# Shaping an antibody interface against riboflavin kinase

The target is riboflavin kinase from *Devosia riboflavina*, the enzyme that phosphorylates riboflavin to flavin mononucleotide. The site approached by the antibody Fv spans a stretch rich in lysine and arginine, a loop and helix bearing hydrophobic and acidic side chains, and nearby strands. All structures and effects on binding described here are computed, not measured.

Target sequence, possibly one domain of the protein: MGIRLSGCVIHGDKRGRKLGFPTANLSIAPGVELPPDGVYSCIVWLPGQTTHHGATASVGNNPTFDDVKERRVEIYIHDFDGTLYGHELNICLLTRLRDMRRFSGLDDLTGQTERDVAQSRAMLAHHALTGLLP

Starting design: VH: QVQLVQSGAEVKKPGASVKVSCKASGYTFTDYYMNWMRQAPGQGLEWMGWINPDSGGTTYADKFQGRVTFTLDTSISTAYMELSRLRSDDTAVYYCAREGDYEDYFDYWGQGTLVTVSS VL: DVVMTQSPLSLPVTLGQPASISCRSSQSLLHRYGKTYLHWYLQKPGQSPQLLIYLGSNRASGVPDRFSGSGSGTDFTLKISRVEAEDVGVYYCMQAYQWPYTFGQGTKLEIK

Here is the predicted structure of the unmutated complex.
Amino acid sequence: MGIRLSGCVIHGDKRGRKLGFPTANLSIAPGVELPPDGVYSCIVWLPGQTTHHGATASVGNNPTFDDVKERRVEIYIHDFDGTLYGHELNICLLTRLRDMRRFSGLDDLTGQTERDVAQSRAMLAHHALTGLLP
Amino acid sequence: QVQLVQSGAEVKKPGASVKVSCKASGYTFTDYYMNWMRQAPGQGLEWMGWINPDSGGTTYADKFQGRVTFTLDTSISTAYMELSRLRSDDTAVYYCAREGDYEDYFDYWGQGTLVTVSS
Amino acid sequence: DVVMTQSPLSLPVTLGQPASISCRSSQSLLHRYGKTYLHWYLQKPGQSPQLLIYLGSNRASGVPDRFSGSGSGTDFTLKISRVEAEDVGVYYCMQAYQWPYTFGQGTKLEIK
């Protein structure tokens, strides 16, 4: 069905704030293999919830912050306006939408993010996701 | 009282590298992008790029791509800019600046670090 | 790259008189969400730059109300209603619409 990951939401959401899409950064355990870098449609469960939210995720590594490589997944949860810091999230990456790319500026980045979210919503609407559990 | 305190002036020979530090205080370091600018003597300002201190993500101006590296030590709230293969036209005051309210303006600047490149 | 052109480059002003600085961009700085990514900085003699105006017209914290920014699209103006001695320095406009961010050449304001 997809690639299952879990992780704790760590410190503030800088990319999302620049984009106008609040996102969560997940700290993924060092032994877990991440899928290829890219942008994905995905679903997410908050702690103690069995219903999922639709989401759009960006997968990449963050080797510059410490001596141990810390793997991160950035997630924008569709239609969600809650506090996520310190929560454990379970996610399922479904469809890889595109490769990572460079942007020429803020408008280019914002426009691509809007298209990614729209694409993610469309992919999720076509999937039979009813009853999926974390 | 937000403060950005940079390392002291440096004198380098062409071909060397320089690493400038920028220590932040008075705010949550990981909440704000850090930008780097430079200003050649008697000249205007030139943007070099930014680093997201939460993710480590960087954007470098094309002119500096391949020569500049931004790094962080979040345990001491410090950003670093390293410029390699120095040339005489890299002589400038280098500034770090905090990005305010996610709108790409620089609300607090370091005091500047003069880097002189001469043979 | 977006080219930022300031006028004038040198601005001698009598104390207490108004001053006006023009900034033109080679392309529109209006973002699709309605914000204009044009900022103004002042670099006083011997100091680091300081933010004056952000997003075209918003005064930064602590900036006196004699400073105002206006304009949209490609043409922008910084006005000082009554110049004071502390206003001496070089004024820069900066666009933050595209990467790399770019600055105008600077306008040196002096008391004559």

Numbering is sequential along each chain. Heavy- and light-chain residues carry the prefixes H: and L:, and unprefixed residues belong to the target.

In the starting model, the heavy chain meets the basic stretch, with salt bridges from H:Asp31 to Lys14 and from H:Glu99 and H:Asp104 to Lys18. The light chain covers the segment from Phe103 to Glu114. Each new design is made from, and compared with, the best so far, called the working design.

## 1. H:Asn52Tyr + L:Tyr97Leu

This pair scores far above the starting design. In CDR-H2, H:Asn52 only grazes Lys14, whereas the longer tyrosine rests against it and hydrogen-bonds to its backbone. In CDR-L3, L:Leu97 loses the tyrosine's contact with Asp107 but keeps the main-chain hydrogen bond to Leu106, which needs no aromatic ring. Arg15 also joins the interface, touching H:Tyr33 and H:Trp50 and pairing with H:Glu99. The gain cannot be divided between the changes, and both enter the working design.

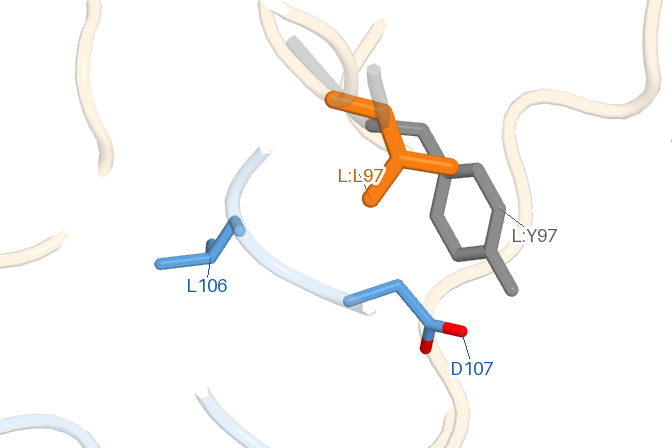
L:Tyr97Leu beside Leu106 and Asp107, with the old side chain in gray, the new one in orange and target residues in blue. Throughout, dashed lines are the polar contacts of just the one model drawn; the description keeps to bonds found in a majority of the models.

## 2. H:Asp104Gly

This change is predicted to be beneficial and is carried forward. The CDR-H3 aspartate forms salt bridges with Arg15 and Lys18, while glycine makes no lasting contact. The pose shifts: H:Asp101 trades Lys14 for Lys18, H:Tyr102 settles against Arg15, and the contacts of H:Trp50 with Arg15 and H:Asp54 with His11 disappear. A carboxylate must shed water to enter an interface, so one possibility is that this one costs more than it returns in an already acidic loop.

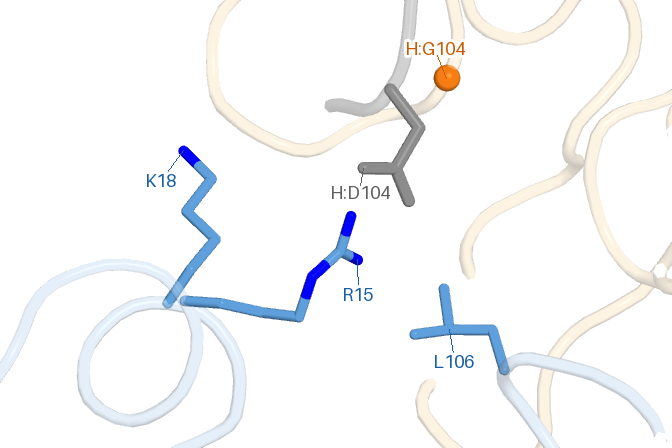
H:Asp104Gly with Arg15, Lys18 and Leu106 of the target.

## 3. H:Ser55Glu + H:Glu99Asp + H:Gly100Tyr

The combination is predicted to be deleterious and is dropped. H:Ser55 lightly touches Asn62 and Arg72, whereas glutamate brings negative charge close to Asp13 and Glu74. Shortening H:Glu99 to aspartate removes its salt bridge with Arg15, and H:Tyr100 merely brushes Lys14 where glycine made no contact. The lost bridge and the repulsion are plausible costs, although neither is tested alone.

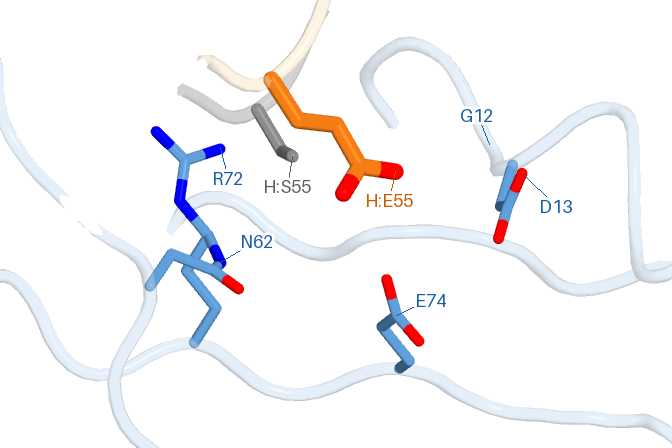
H:Ser55Glu among target residues Asp13, Asn62, Arg72 and Glu74.

## 4. H:Tyr52His + H:Ser55Glu + H:Gly100Asp

These changes are predicted to be neutral, so the working design stands. H:His52 only grazes Lys14, as the tyrosine does in the current pose. H:Glu55 again lies near Asp13 and Glu74, but now hydrogen-bonds to Asn62 and the Asp13 backbone. H:Asp100 gains a salt bridge with Lys18 as H:Asp101 loses its own, suggesting that the extra acid simply exchanges one partner of the lysine for another.

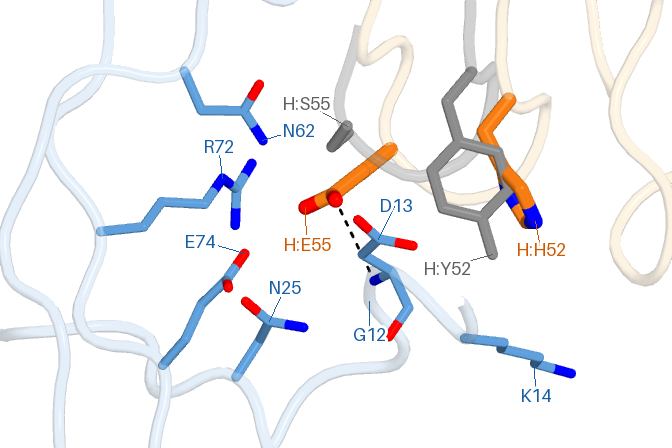
H:Ser55Glu + H:Tyr52His near Gly12, Asp13, Lys14, Asn62 and Glu74.

## 5. H:Tyr52Asn + H:Ser55Glu + H:Gly56Ser

This design scores slightly above the working design and replaces it. The restored H:Asn52 gives up a faint contact with Lys14, and H:Ser56 gives up one with Thr64. H:Glu55 hydrogen-bonds to Asn25, though it remains close to Asp13, while H:Asp54 gains a hydrogen bond to His11. These polar contacts may account for the small advantage. The tyrosine from design 1 appears dispensable in this setting.

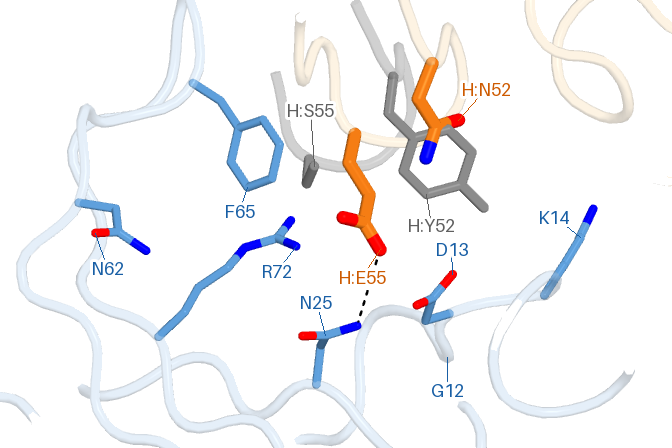
H:Ser55Glu + H:Tyr52Asn with Asp13, Lys14, Asn25, Asn62 and Arg72.

## 6. H:Asn52Tyr + H:Glu55Asp

The pair scores about level with the working design and is not kept. Neither asparagine nor tyrosine at H:52 holds a contact here. H:Asp55 loses the bond to Asn25, instead lying against Arg72 and bonding through its backbone to Asn62 and Arg72. Its charge now sits near Glu74 in place of Asp13, so the shorter acid seems to relocate the repulsion without relieving it.

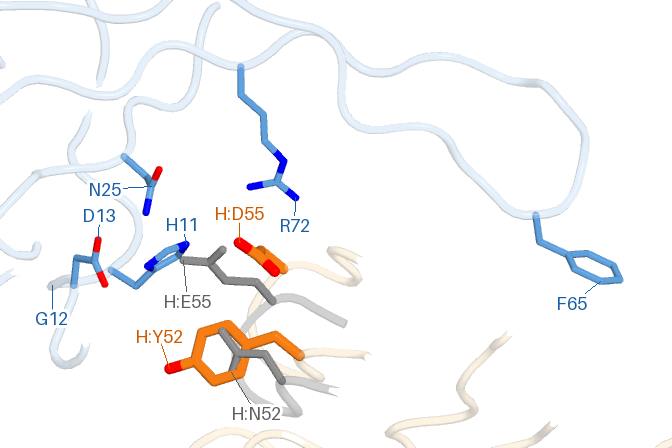
H:Glu55Asp + H:Asn52Tyr beside His11, Asp13, Asn25 and Arg72.

## 7. H:Ser56Gly + L:Ala96Thr + L:Gln98Tyr

Together these changes are predicted to be harmless, but bring no gain and are set aside. L:Tyr98 lies against Ser104, which glutamine only skims. H:Gly56 comes just within reach of Thr64 and Phe65, and L:96 has no stable partner as either alanine or threonine. Elsewhere, H:Glu55 pairs with Arg72, while H:Asp54 releases His11 and H:Asp62 releases Arg102, so gains and losses may cancel.

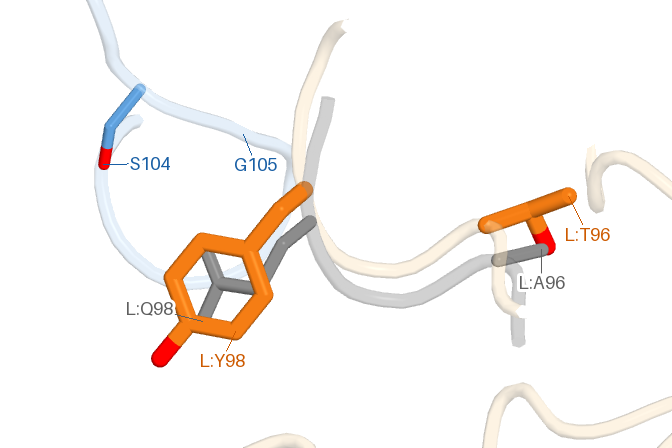
L:Gln98Tyr + L:Ala96Thr with target residues Ser104 and Gly105.

## 8. H:Thr30Asp + H:Thr59Tyr + L:Gln98Tyr

This set is predicted to be neutral and is not adopted. H:Tyr59 rests on Arg102 and hydrogen-bonds to it, whereas threonine makes no sustained contact. H:Asp30 swaps a marginal contact with Lys14 for one with His11, and L:Tyr98 only skims Ser104 and Gly105, like the glutamine before it. H:Asp54 gains a salt bridge with Arg72, but the loss of its hydrogen bond to His11 and of the H:Glu103 bridge to Lys18 may offset the additions.

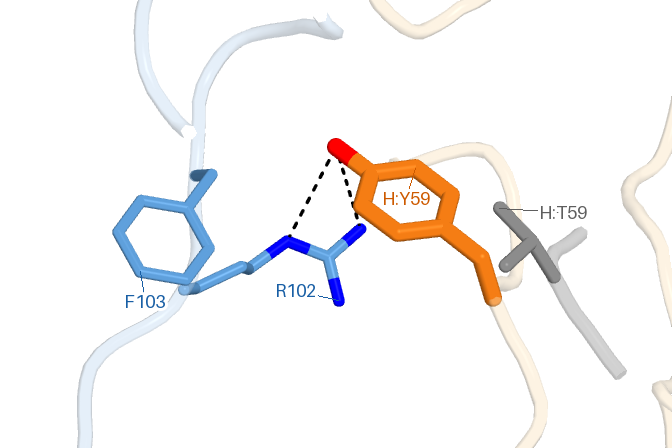
H:Thr59Tyr next to Arg102 and Phe103.

## 9. H:Asn52Gln + L:Gln98Tyr

The pair is predicted to be slightly helpful, and both changes join the working design. H:Gln52, like asparagine, has no persistent target contact. L:Tyr98 turns a glancing approach to Ser104 into a firm one, and neighboring L:Trp99 gains contacts with Leu106 and Leu109. Closer hydrophobic packing by CDR-L3 is a reasonable explanation. However, the same tyrosine appears in the neutral designs 7 and 8, so it cannot take sole credit.

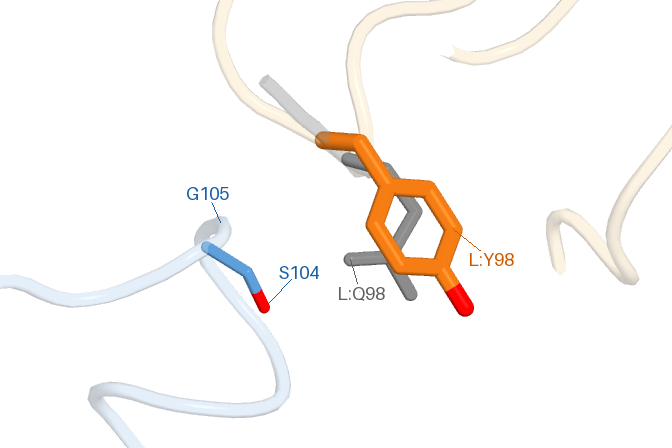
L:Gln98Tyr alongside Ser104 and Gly105.

## 10. H:Ser56Thr

This change scores about the same as the working design, which keeps its serine. Threonine hydrogen-bonds to Arg72, where serine has only fleeting contact with Arg72 and Asn62. H:Tyr33 and H:Glu55 also gain hydrogen bonds to Asp13. The contacts do not explain why these additions bring no advantage.

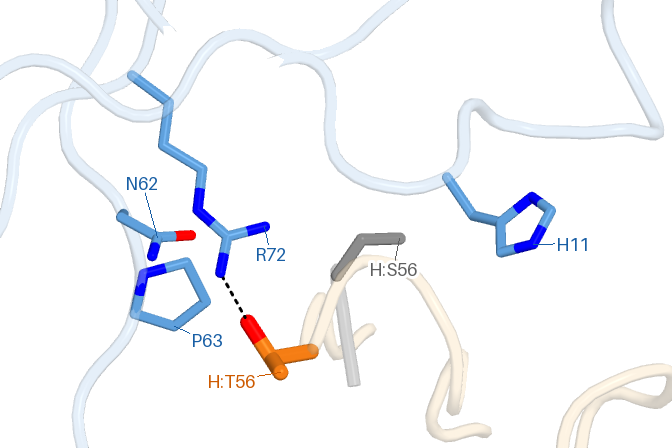
H:Ser56Thr with His11, Asn62, Pro63 and Arg72.

## 11. H:Gln52Asn + H:Thr59Phe

The prediction for this pair is neutral, and neither change is retained. H:52 remains out of contact, while H:Phe59 reaches Arg102 as threonine does not. Aromatic rings suit the flat guanidinium group of arginine, yet neither ring tried here accompanies a gain. H:Glu55 adds a salt bridge with Arg72, but L:Tyr98 leaves Ser104 and L:Trp99 leaves Arg15, perhaps balancing the heavy chain's new contacts.

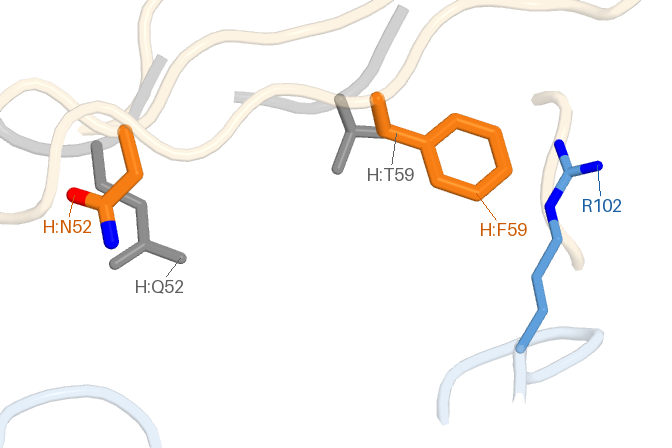
H:Thr59Phe + H:Gln52Asn shown with target Arg102.

## 12. H:Asp101Glu

Lengthening this acid is predicted to be harmless, without benefit, and the aspartate stays. Both residues form a salt bridge with Lys18, and glutamate also bonds to it through the backbone. The flexible lysine can presumably accommodate either length, which suggests that exact reach matters little here when the charge is preserved.

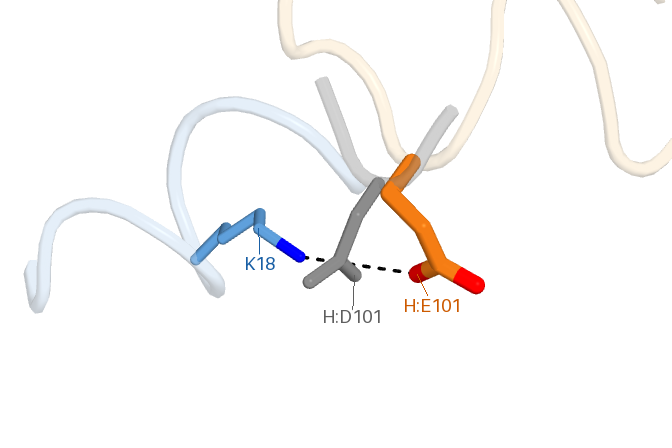
H:Asp101Glu beside target Lys18.

## 13. H:Gln52Asn + H:Gly104Gln

This design scores on a par with the working design and is not carried forward. H:52 again has no partner. Unlike glycine, H:Gln104 lies against Arg15, while L:Trp99 loses its contact with that arginine. Since a larger, uncharged side chain is tolerated, the benefit in design 2 may owe more to removing the aspartate's charge than to making room.

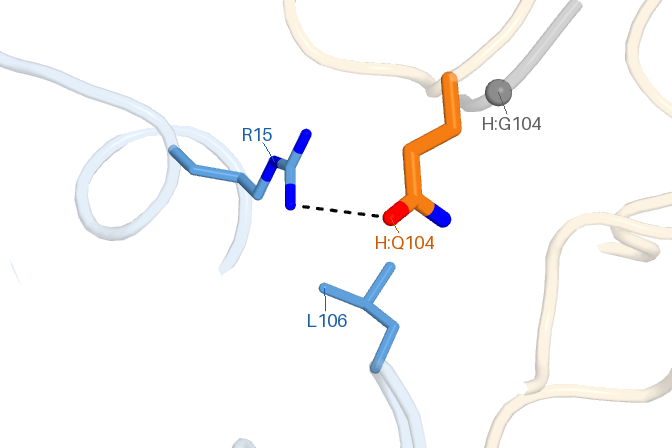
H:Gly104Gln with Arg15 and Leu106.

## 14. H:Gln52Asn + H:Ser56Gly + H:Thr59Tyr

These changes are predicted to be slightly harmful, leaving the working design in place. H:Asn52 stays clear of the target, H:Gly56 loses the serine's light contacts with Asn62 and Arg72, and H:Tyr59 again reaches Arg102. L:Trp99 parts from Arg15, but it also does so in the neutral designs 11 and 13. The contacts therefore offer no clear cause for the small decline.

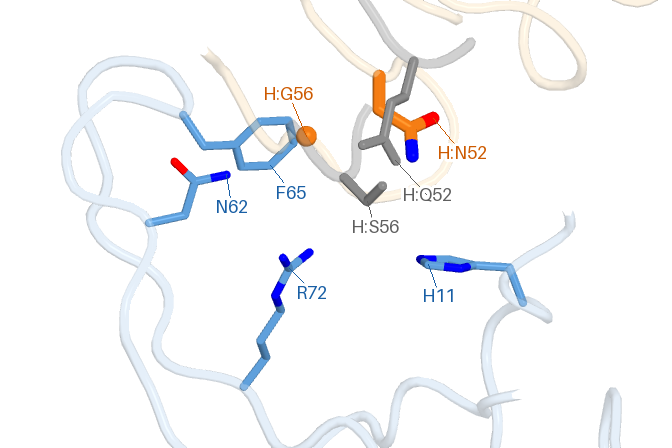
H:Ser56Gly + H:Gln52Asn near His11, Asn62, Phe65 and Arg72.

## The resulting interface

Design 9 is the best overall. It scores far above the start, and its interface is predicted with confidence. Its net changes are H:Asn52Gln + H:Ser55Glu + H:Gly56Ser + H:Asp104Gly + L:Tyr97Leu + L:Gln98Tyr.

Final design: VH: QVQLVQSGAEVKKPGASVKVSCKASGYTFTDYYMNWMRQAPGQGLEWMGWIQPDESGTTYADKFQGRVTFTLDTSISTAYMELSRLRSDDTAVYYCAREGDYEGYFDYWGQGTLVTVSS VL: DVVMTQSPLSLPVTLGQPASISCRSSQSLLHRYGKTYLHWYLQKPGQSPQLLIYLGSNRASGVPDRFSGSGSGTDFTLKISRVEAEDVGVYYCMQALYWPYTFGQGTKLEIK

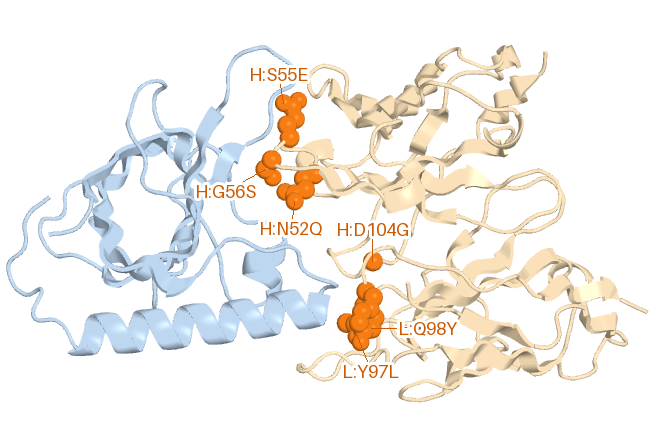
The final complex, with the target in pale blue, the binder in pale orange and side chains that differ from the start as orange spheres.

## What the target asks of a binder

The predictions favor a light chain that matches the mixed chemistry from Phe103 to Glu114. The large aromatic L:Trp99 covers the loop and reaches Leu106 and Leu109, while the backbones of L:Trp99 and L:Leu97 bond to Ser104 and Leu106, respectively. Leucine at L:97 and tyrosine at L:98 belong to improved designs, though neither is tested alone. In CDR-L1, which is never varied, L:Arg32 complements Asp107 and Glu114, and L:His31 and L:Tyr33 supply rings that both pack and hydrogen-bond.

Opposite the basic stretch, the favored models place acids at H:101 and H:103 against Lys18, with aspartate or glutamate serving at H:101, and the aromatic H:Tyr102 against Lys14 and Arg15. An uncharged residue is preferred at H:104, where glycine is the only isolated change predicted to help. CDR-H2 is more permissive, accepting several side chains at H:52 and either serine or threonine at H:56.

The predictions argue against aspartate at H:104 and, less certainly, against shortening H:Glu99 while adding bulk at H:100. Designs with an extra acid at H:100 or a ring at H:59 show no advantage, so a new contact on this surface is best judged together with those it displaces.